# Substitutions in an antibody Fv against a putative PUA domain protein

The target was a putative PUA RNA binding domain-containing protein from saccharomyceta.

Target sequence, possibly a single domain: MPLNFLGTSSNSGDPTQDWTNKLVGKTVSDSSHSETNFCKKDLPQQCRVIHPGMLVTKDFRPERLNVHVREDGIVSHVQHG

Starting Fv, with VH and VL each numbered sequentially: VH: QVQLVQSGAEVKKPGSSVKVSCKASGGSVRNIAISWVRQAPGQGLEWMGWIVLYNGETNYAQKFQGRVIITADESSNTAYMELNSLKSEDTAVYYCAKAYEEYNEEYNYYLAIGLDIWGQGTMVTVSS VL: DIVLTQTPLSLPVSLGDQASISCRSSQSLLNSDGNTYLHWYLQKPGQSPKLLIYKVSNRFSGVPDRFSGSGSGTDFTLKISRVEAEDLGVYFCSQEDETSRTTFGAGTKLELK

Modelled complex:
């Protein structure tokens, strides 16, 4: 296996990975940025935060960030769509 | 179960606007999506757009983009459809209808598909 | 937009007849998630439409088992095994595409001969 498979920059052209790095493992709230919180005002304009049990529409919007949170409020994953 | 009650019939002049309300009650009403569908006399059904009540996100049919504004007041569980620059061909019954919520057990959300609960309809007549 | 073509536009029947209504789409309705969001509604005279069948073949709650839906791709059918008086009215197919926009067929009027 070539060792350079891991050489892809996380900030260079994969916006889903960039947002994963910023959000996963953190809460999203009005509080300032920290190791444990992402300030919600800095989410992109096209964004929906999906809590457990919410209604989700099936429309695909390639620029919309979907931020999935667990019942404890911690971001589990993100994707564009 | 959820019920949808619409505002009463309206008679409008060409060039004016109409705003029809749709109040959701019963059941779990804050977690719904509302579509607007119209039916001209003797004609078929024409989808206009939808709104998700809890976040105000909308989607419009291309034909109505720029003429229709769909809004919601989450505190009253009411959706509104406003149609501008009315013409005689806008004479129709206007329905609101709730998306069916299909549960996704794997990811613990409800997918909005189809239209399971319909309001009673609001007749809008556009005449001089 | 995806066009849905229903045939026939009018279907005269006697009570107890089997009825079959076709809905054909201008392009495949298979979505990227592997589902097909093709639905059937009945509108009785003077009433709002009611959902009968969702996602091709699933009967909505309270819909009698004499109603069945089938099809795939571009070709879909609603069948009524034994028509009853309460089944008379206009039947619409609908679809939702990847943009979550809905289109309807023009309708099929099921009426007594």
């Amino acid at each position: 296996m070539p060792l350079n498979f891991l050489g892809t920059s996380s900030n260079s052209g994969d916006p889903t990975q960039d947002w994963t790095n910023k959000l996963v493992g953190k809460t999203v709230s009005d509080s300032s940025h920290s190791e444990t919180n992402f300030c919600k005002k800095d989410l992109p304009q096209q964004c929906r935060v999906i809590h457990p049990g919410m209604l989700v529409t099936k429309d695909f919007r390639p620029e919309r960030l979907n931020v999935h949170v667990r019942e404890d409020g911690i971001v589990s994953h993100v994707q564009h769509g | 179960q959820v019920q949808l009650v619409q505002s009463g019939a309206e008679v409008k002049k060409p060039g004016s606007s109409v705003k029809v309300s749709c109040k959701a009650s019963g059941g779990s009403v804050r977690n719904i999506a509302i579509s607007w569908v119209r039916q001209a006399p003797g004609q078929g059904l024409e989808w206009m757009g939808w709104i998700v009540l809890y976040n105000g996100e909308t989607n419009y049919a291309q034909k109505f983009q720029g003429r229709v504004i769909i809004t919601a007041d989450e505190s009253s569980n009411t959706a509104y459809m406003e149609l501008n620059s009315l013409k005689s061909e806008d004479t129709a019954v206007y329905y609101c209808a709730k998306a069916y919520e299909e549960y996704n057990e794997e990811y613990n959300y409800y997918l909005a598909i189809g239209l399971d609960i319909w309001g009673q309809g609001t007749m809008v007549t556009v005449s001089s | 937009d995806i066009v849905l073509t229903q045939t026939p536009l009018s279907l005269p029947v006697s009570l107890g007849d089997q009825a079959s209504i076709s809905c054909r789409s201008s392009q495949s309705l298979l979505n990227s998630d592997g589902n097909t969001y093709l639905h059937w509604y009945l509108q009785k005279p003077g009433q709002s439409p009611k959902l009968l069948i969702y996602k091709v073949s699933n009967r909505f709650s309270g819909v009698p088992d004499r109603f069945s839906g089938s099809g795939s791709g571009t070709d879909f059918t609603l069948k009524i095994s034994r028509v009853e008086a309460e089944d008379l009215g206009v039947y619409f197919c609908s679809q939702e595409d990847e943009t979550s926009r809905t289109t309807f067929g023009a309708g099929t009027k099921l009426e007594l001969k």

The structures and binding effects here are all model predictions, so experiments might show something different.

## VH around the target's G53 to R64

The first trial was VH Y54N, in CDR-H2. Next to the starting design, our initial reference, this variant was predicted to bind the target worse. The tyrosine had rested against the target's M54 and L55 and hydrogen-bonded to the L55 backbone. Asparagine can form hydrogen bonds too, but it is much shorter and probably could not cover the same surface. The variant had no reliable pose in which to check that.

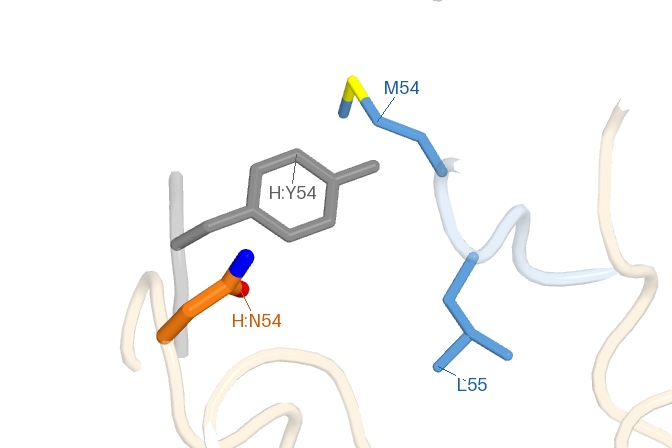
VH Y54N beside target M54 and L55, with the old side chain gray, the new one orange and target residues blue. These views use one predicted model apiece and draw its polar contacts as dashes; the description keeps to bonds found in a majority of the models.

In the second trial, the VH E57W variant was expected to lose affinity. Consider what the glutamate had been doing: it formed salt bridges with the target's R61 and R64. Tryptophan brings bulk and no charge. Its placement was uncertain, but giving up an acid beside those arginines was a likely cost, and the reference stood.

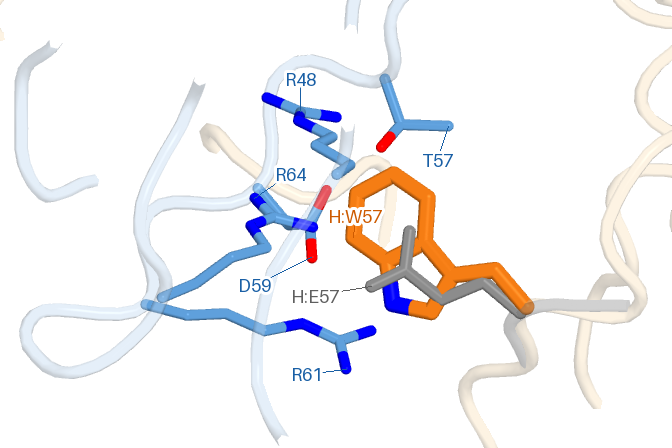
VH E57W, laid onto the earlier design's pose, with target R48, T57, D59, R61 and R64.

Introducing VH N31L into CDR-H1 left predicted affinity about the same. The asparagine had hydrogen-bonded to the backbone of target G53 and L55 and leaned on M54 and L55, whereas leucine only grazed that stretch. VH E101 also lost touch with target L55. But next door, VH R30 picked up contact with target M54 and a backbone hydrogen bond to L55, which may have offset the losses. The substitution was not kept.

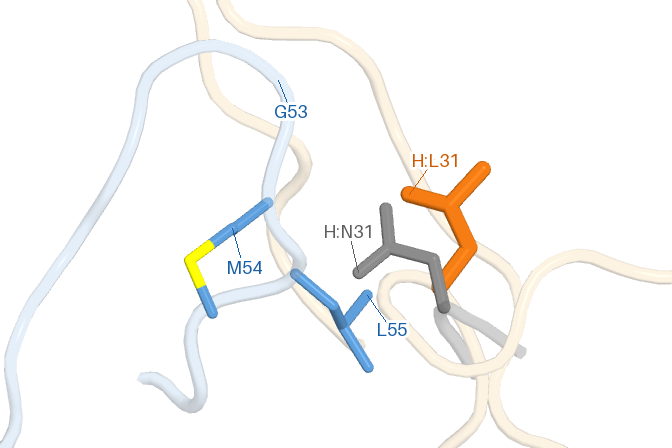
VH N31L with target G53, M54 and L55.

## CDR-H3 and its neighbours along the target's G53 to D59

That brings us to CDR-H3 and VH Y110H. Compared with the reference, this variant was modelled as a weaker binder. The tyrosine's backbone had hydrogen-bonded to the backbone of target M54 and V56, and the residue also lay against G53 and L55. Histidine could in principle keep those bonds, so perhaps its more polar ring suited this nonpolar patch less well. No dependable structure emerged to settle the matter.

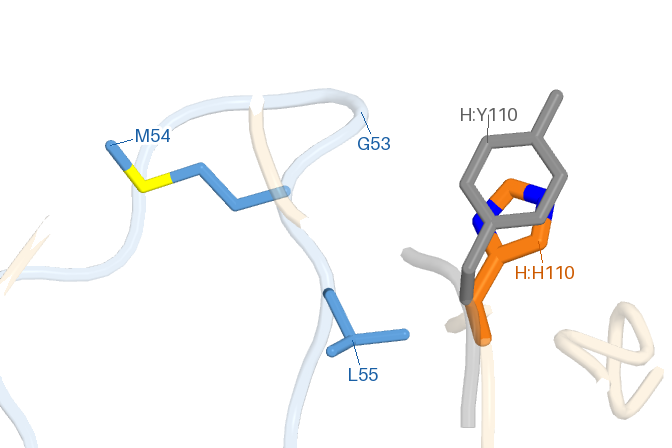
VH Y110H, laid onto the earlier design's pose, with target G53, M54 and L55.

The fifth trial paired VH L111W with VL S100N, and the variant was predicted to lose a great deal of affinity. The leucine had sat against the target's K58, and the serine against K58 and D59. Both replacements are larger, so crowding around that lysine is plausible. With simultaneous substitutions and no trustworthy pose, we cannot assign the loss to either.

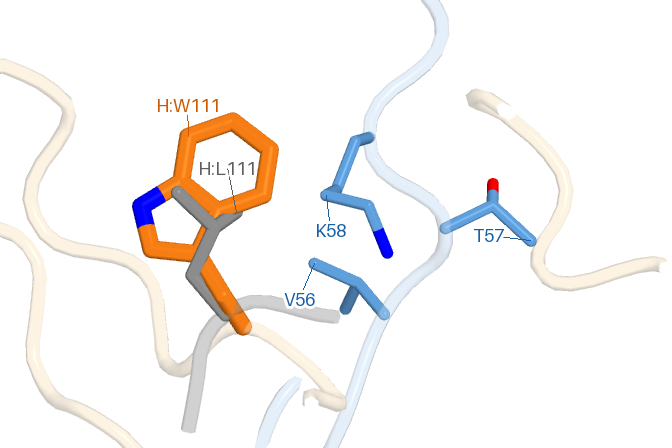
VH L111W with target V56, T57 and K58.

Introducing VH Y110L raised the binder's predicted affinity, and this design became the reference. Leucine preserved the backbone hydrogen bonds to target M54 and V56. The tyrosine's packing against target G53 and L55 disappeared in this model, while VH V52 came into contact with L55. So the aromatic ring was dispensable. A smaller, nonpolar side chain may have let the surrounding loops settle better, though the contacts explain the gain only partly.

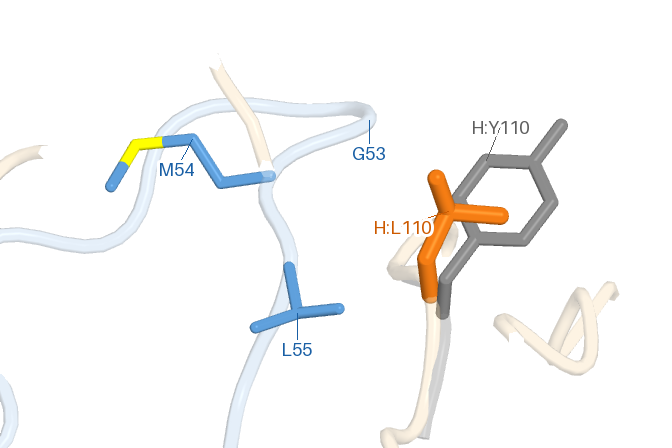
VH Y110L with target G53, M54 and L55.

Next came VH E101I, a variant expected to lose affinity heavily. The glutamate had touched the target's L55, and you might think a hydrophobic residue would be a better partner for leucine. Yet the variant could not be placed with confidence. That contact does not explain the result; possibly the glutamate helped hold CDR-H3 in shape.

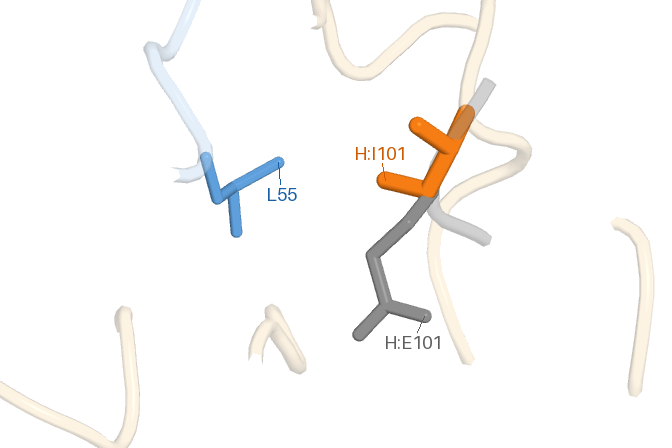
VH E101I with target L55.

Introducing VH Y109F and VH L110V together sharply lowered computed affinity. VH Y109 had rested on target V56, and VH L110 had paired with the backbone of target M54 and V56. Phenylalanine removes a hydroxyl, while valine shortens the side chain and moves its branch next to the backbone. Either could have disturbed this segment, and no convincing pose was available to inspect.

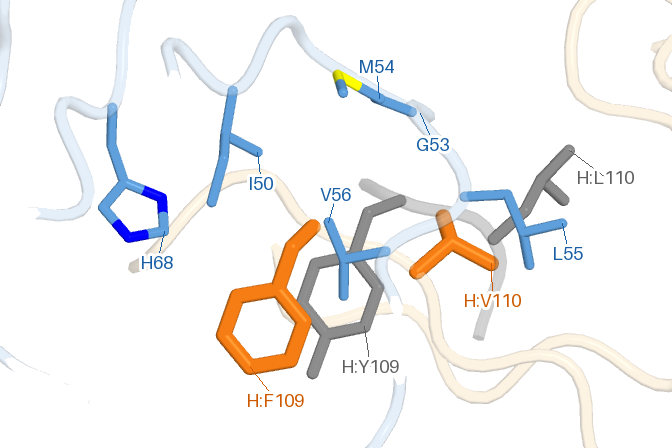
VH Y109F and VH L110V with target I50, G53, M54, L55, V56 and H68.

The ninth trial combined VH N31E with VL N31Y. Next to the reference, this variant was predicted to bind far worse. VH N31 had hydrogen-bonded to the backbone of target G53 and L55, and VL N31 to target K58. A charged glutamate side chain cannot donate hydrogen bonds as an amide does, and tyrosine needs much more room. Both are possible explanations, but the variant's binding geometry remained unresolved.

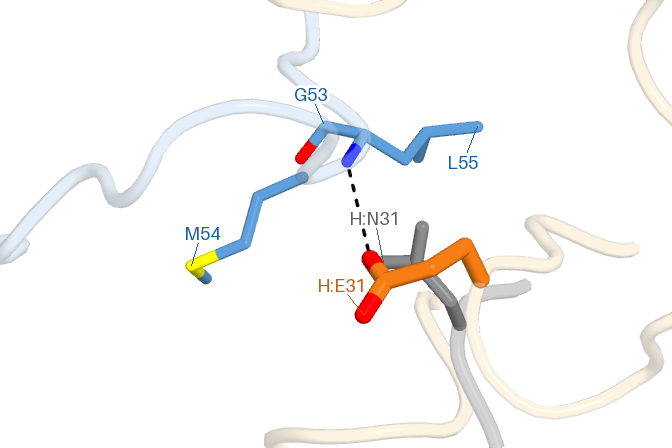
VH N31E with target G53, M54 and L55.

## VL at the target's K58, and the adjoining VH loops

The VL S100A variant, in CDR-L3, was predicted to gain affinity and became the reference. Serine had been touching the target's D59; alanine nestled against both K58 and D59. Farther away, VH Y107 met target H77 and VH Y109 met target H68, while VH T58 lost its backbone hydrogen bond to target R61. A small nonpolar group may fit this spot better, although those distant shifts could also have contributed.

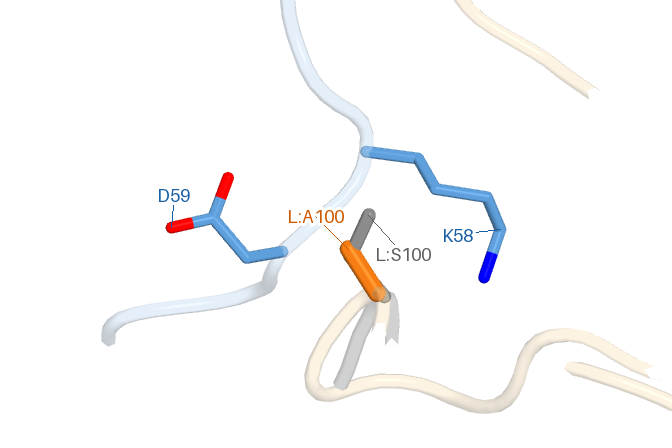
VL S100A with target K58 and D59.

Introducing VH Y54N along with VH L110Y lowered predicted affinity. The restored tyrosine kept the backbone pairing and lay against target G53 and L55, and VH Y109 reached target I50. However, VH N54 made no lasting contact where the ring had covered target M54 and L55, and VH N31 lost its hold on target G53 and M54. Earlier trials had favored VH Y54 and VH L110 individually, so both substitutions plausibly cost something.

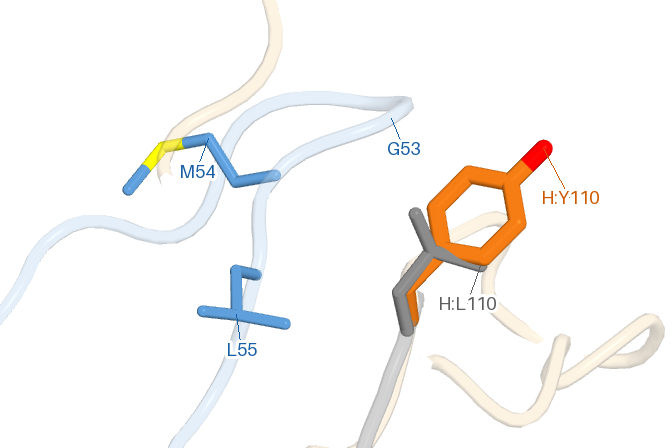
VH L110Y with target G53, M54 and L55.

The twelfth trial was VL N31D. Set beside the reference, this variant was modelled to bind about equally well. The asparagine's hydrogen bond to target K58 became a salt bridge. Why no gain? A charged group pays a price for shedding water, which may have cancelled the extra attraction. The asparagine stayed.

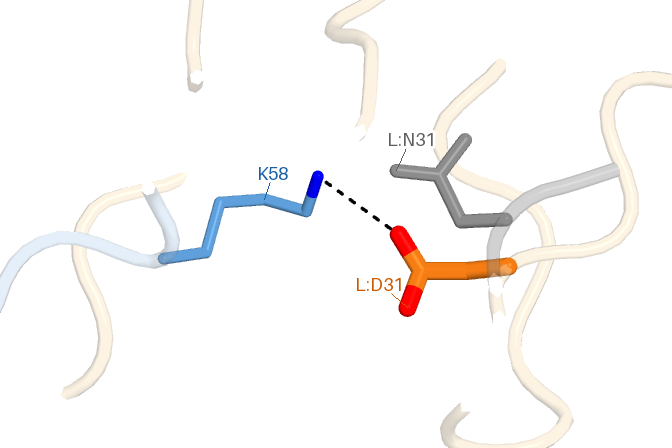
VL N31D with target K58.

The variant carrying VH Y107F and VH L111A was expected to lose much of its affinity. The tyrosine had contacted target H77, and the leucine target K58. These substitutions removed a hydroxyl and most of an aliphatic side chain, which might have weakened the packing or altered the loop. No reliable pose was found, and neither substitution was tried alone.

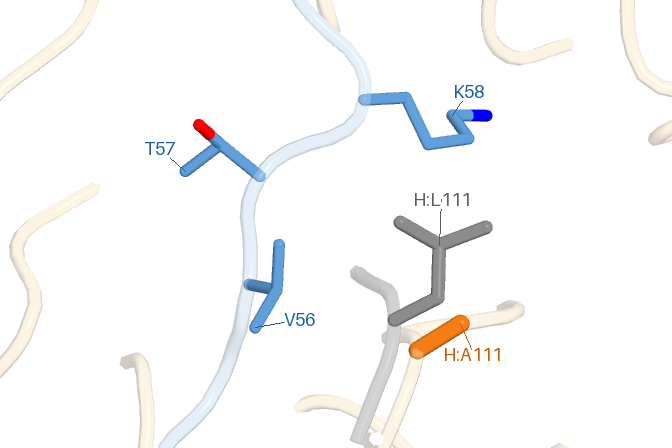
VH L111A with target V56, T57 and K58.

Introducing VH L110I caused a large drop in predicted affinity. Leucine had touched target G53 while its backbone paired with target M54 and V56; the isoleucine variant had no well-defined pose. These residues are isomers, so shape is the natural suspect. Isoleucine branches right beside the backbone, as valine did in the eighth trial, and that branch may crowd the place where the two chains meet.

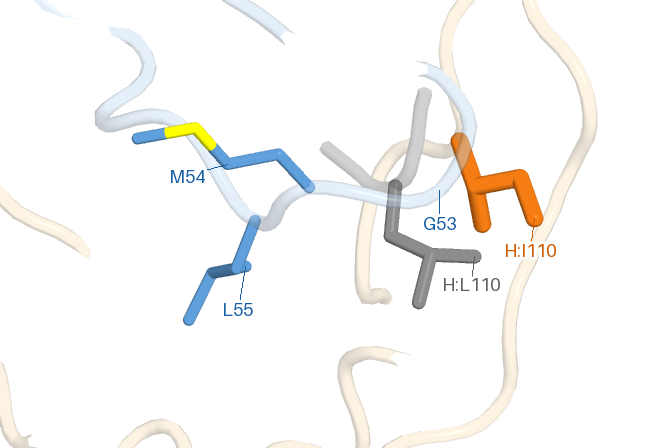
VH L110I with target G53, M54 and L55.

Then came VL E96K. Relative to the reference, this variant was computed to bind far worse. The glutamate had only brushed target K58, so it might have looked unimportant. But charges act at a distance, and this reversal put a positive group near a positive lysine. Repulsion is a reasonable inference, though the new complex was too uncertain to show it.

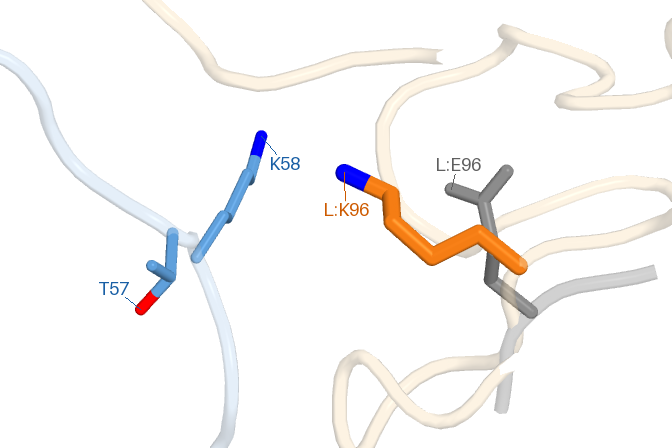
VL E96K with target T57 and K58.

## VH at the target's T57 and the patch around V56

The variant with VH W50Y and VH Y109L was predicted to gain affinity, and it became the reference. Tryptophan had simply lain against target T57 and D59, whereas tyrosine hydrogen-bonded to both and still touched T57. At VH 109, leucine kept the contact with target V56 and exchanged H68 for L6 and I50, a thoroughly aliphatic set of neighbours.

The rest of the interface adjusted too. VH T58 regained its bond to target R61, VH L110 met target L55, and VL E96 formed a salt bridge with target K58. Meanwhile VH L111 and VL N31 let go of that lysine, and VH Y107 left target H77. Both new side chains looked well matched to their surroundings, but the credit belongs to the pair.

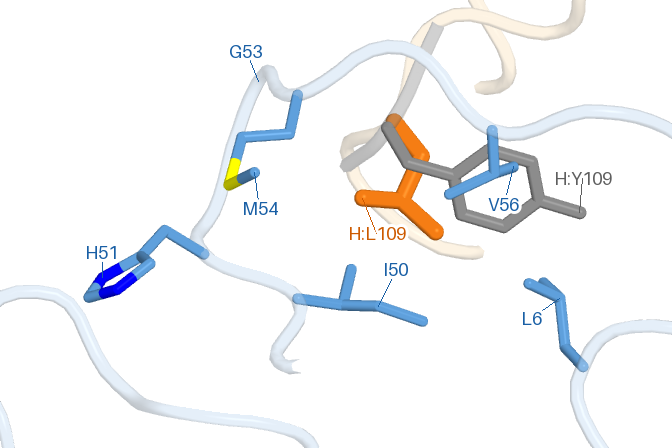
VH Y109L, with the old binder laid onto the new pose, among target L6, I50, H51, G53, M54 and V56.

## CDR-L1 near the target's K58 and N terminus

Introducing VL N31D into this reference kept predicted affinity about level. The asparagine now had no steady partner on the target, and aspartate again formed a salt bridge with target K58. The backbone of VL D97 gained a hydrogen bond to the same lysine, but VL E96 lost its salt bridge. The lysine seemed to have traded one acid for another, and the substitution was not carried forward.

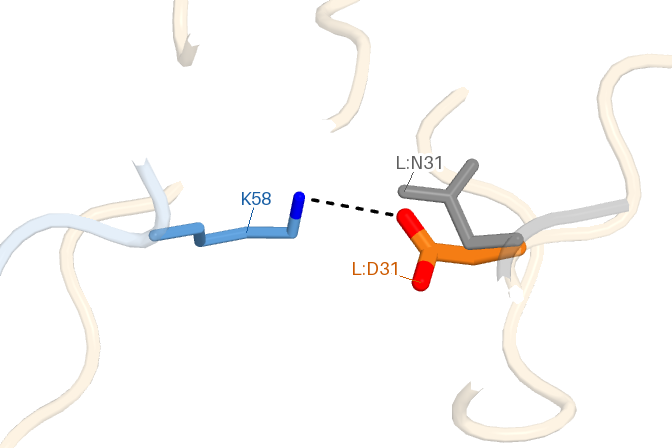
VL N31D beside target K58.

Next to the reference, the VL S32F variant was predicted to bind about as well. Serine had skimmed the target's M1 and N4, and phenylalanine settled against N4. A ring on a polar residue, apparently at the rim of the site, probably buried too little nonpolar surface to matter. The reference was unchanged.

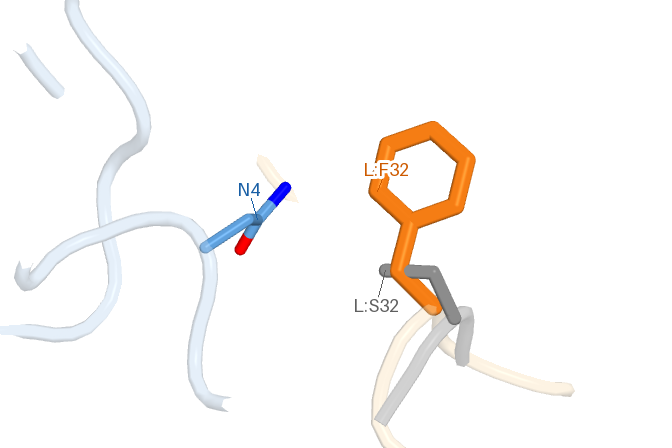
VL S32F with target N4.

## The whole interface

The best design came from the sixteenth trial and carried VH W50Y, VH Y109L, VH Y110L and VL S100A. It was predicted to bind far better than the starting Fv, with moderate confidence in the modelled interface.

Final sequence: VH: QVQLVQSGAEVKKPGSSVKVSCKASGGSVRNIAISWVRQAPGQGLEWMGYIVLYNGETNYAQKFQGRVIITADESSNTAYMELNSLKSEDTAVYYCAKAYEEYNEEYNLLLAIGLDIWGQGTMVTVSS VL: DIVLTQTPLSLPVSLGDQASISCRSSQSLLNSDGNTYLHWYLQKPGQSPKLLIYKVSNRFSGVPDRFSGSGSGTDFTLKISRVEAEDLGVYFCSQEDETARTTFGAGTKLELK

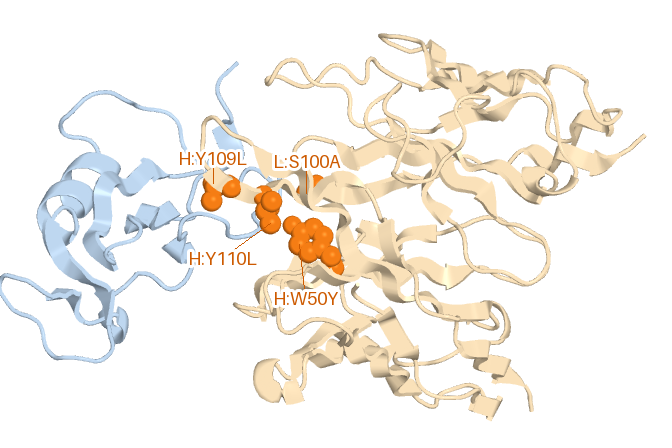
The final complex, with the target pale blue, the binder pale orange and side chains that differ from the start as orange spheres.

So what did this target want from a binder? The predictions favored a CDR-H3 that paired backbone to backbone with target G53, M54 and V56, through VH N108, L110 and A112. Leucine was the best residue tried at VH 110. Around target L55, they favored keeping the aromatic VH Y54 and the glutamate at VH 101. They also favored, as a pair, an aliphatic VH L109 against target L6, I50 and V56 and a hydrogen-bonding VH Y50 at target T57 and D59.

On the charged side of the site, the predictions favored acids facing the target's bases, with VH E57 near R61 and R64 and VL E96 near K58, along with a small alanine at VL 100. Another acid at VL 31 or a ring at VL 32 brought no predicted gain. The things to avoid were histidine or a branch beside the backbone at VH 110, loss of the established acids and, more tentatively because it was only tried in combination, a large change of size at VH 111.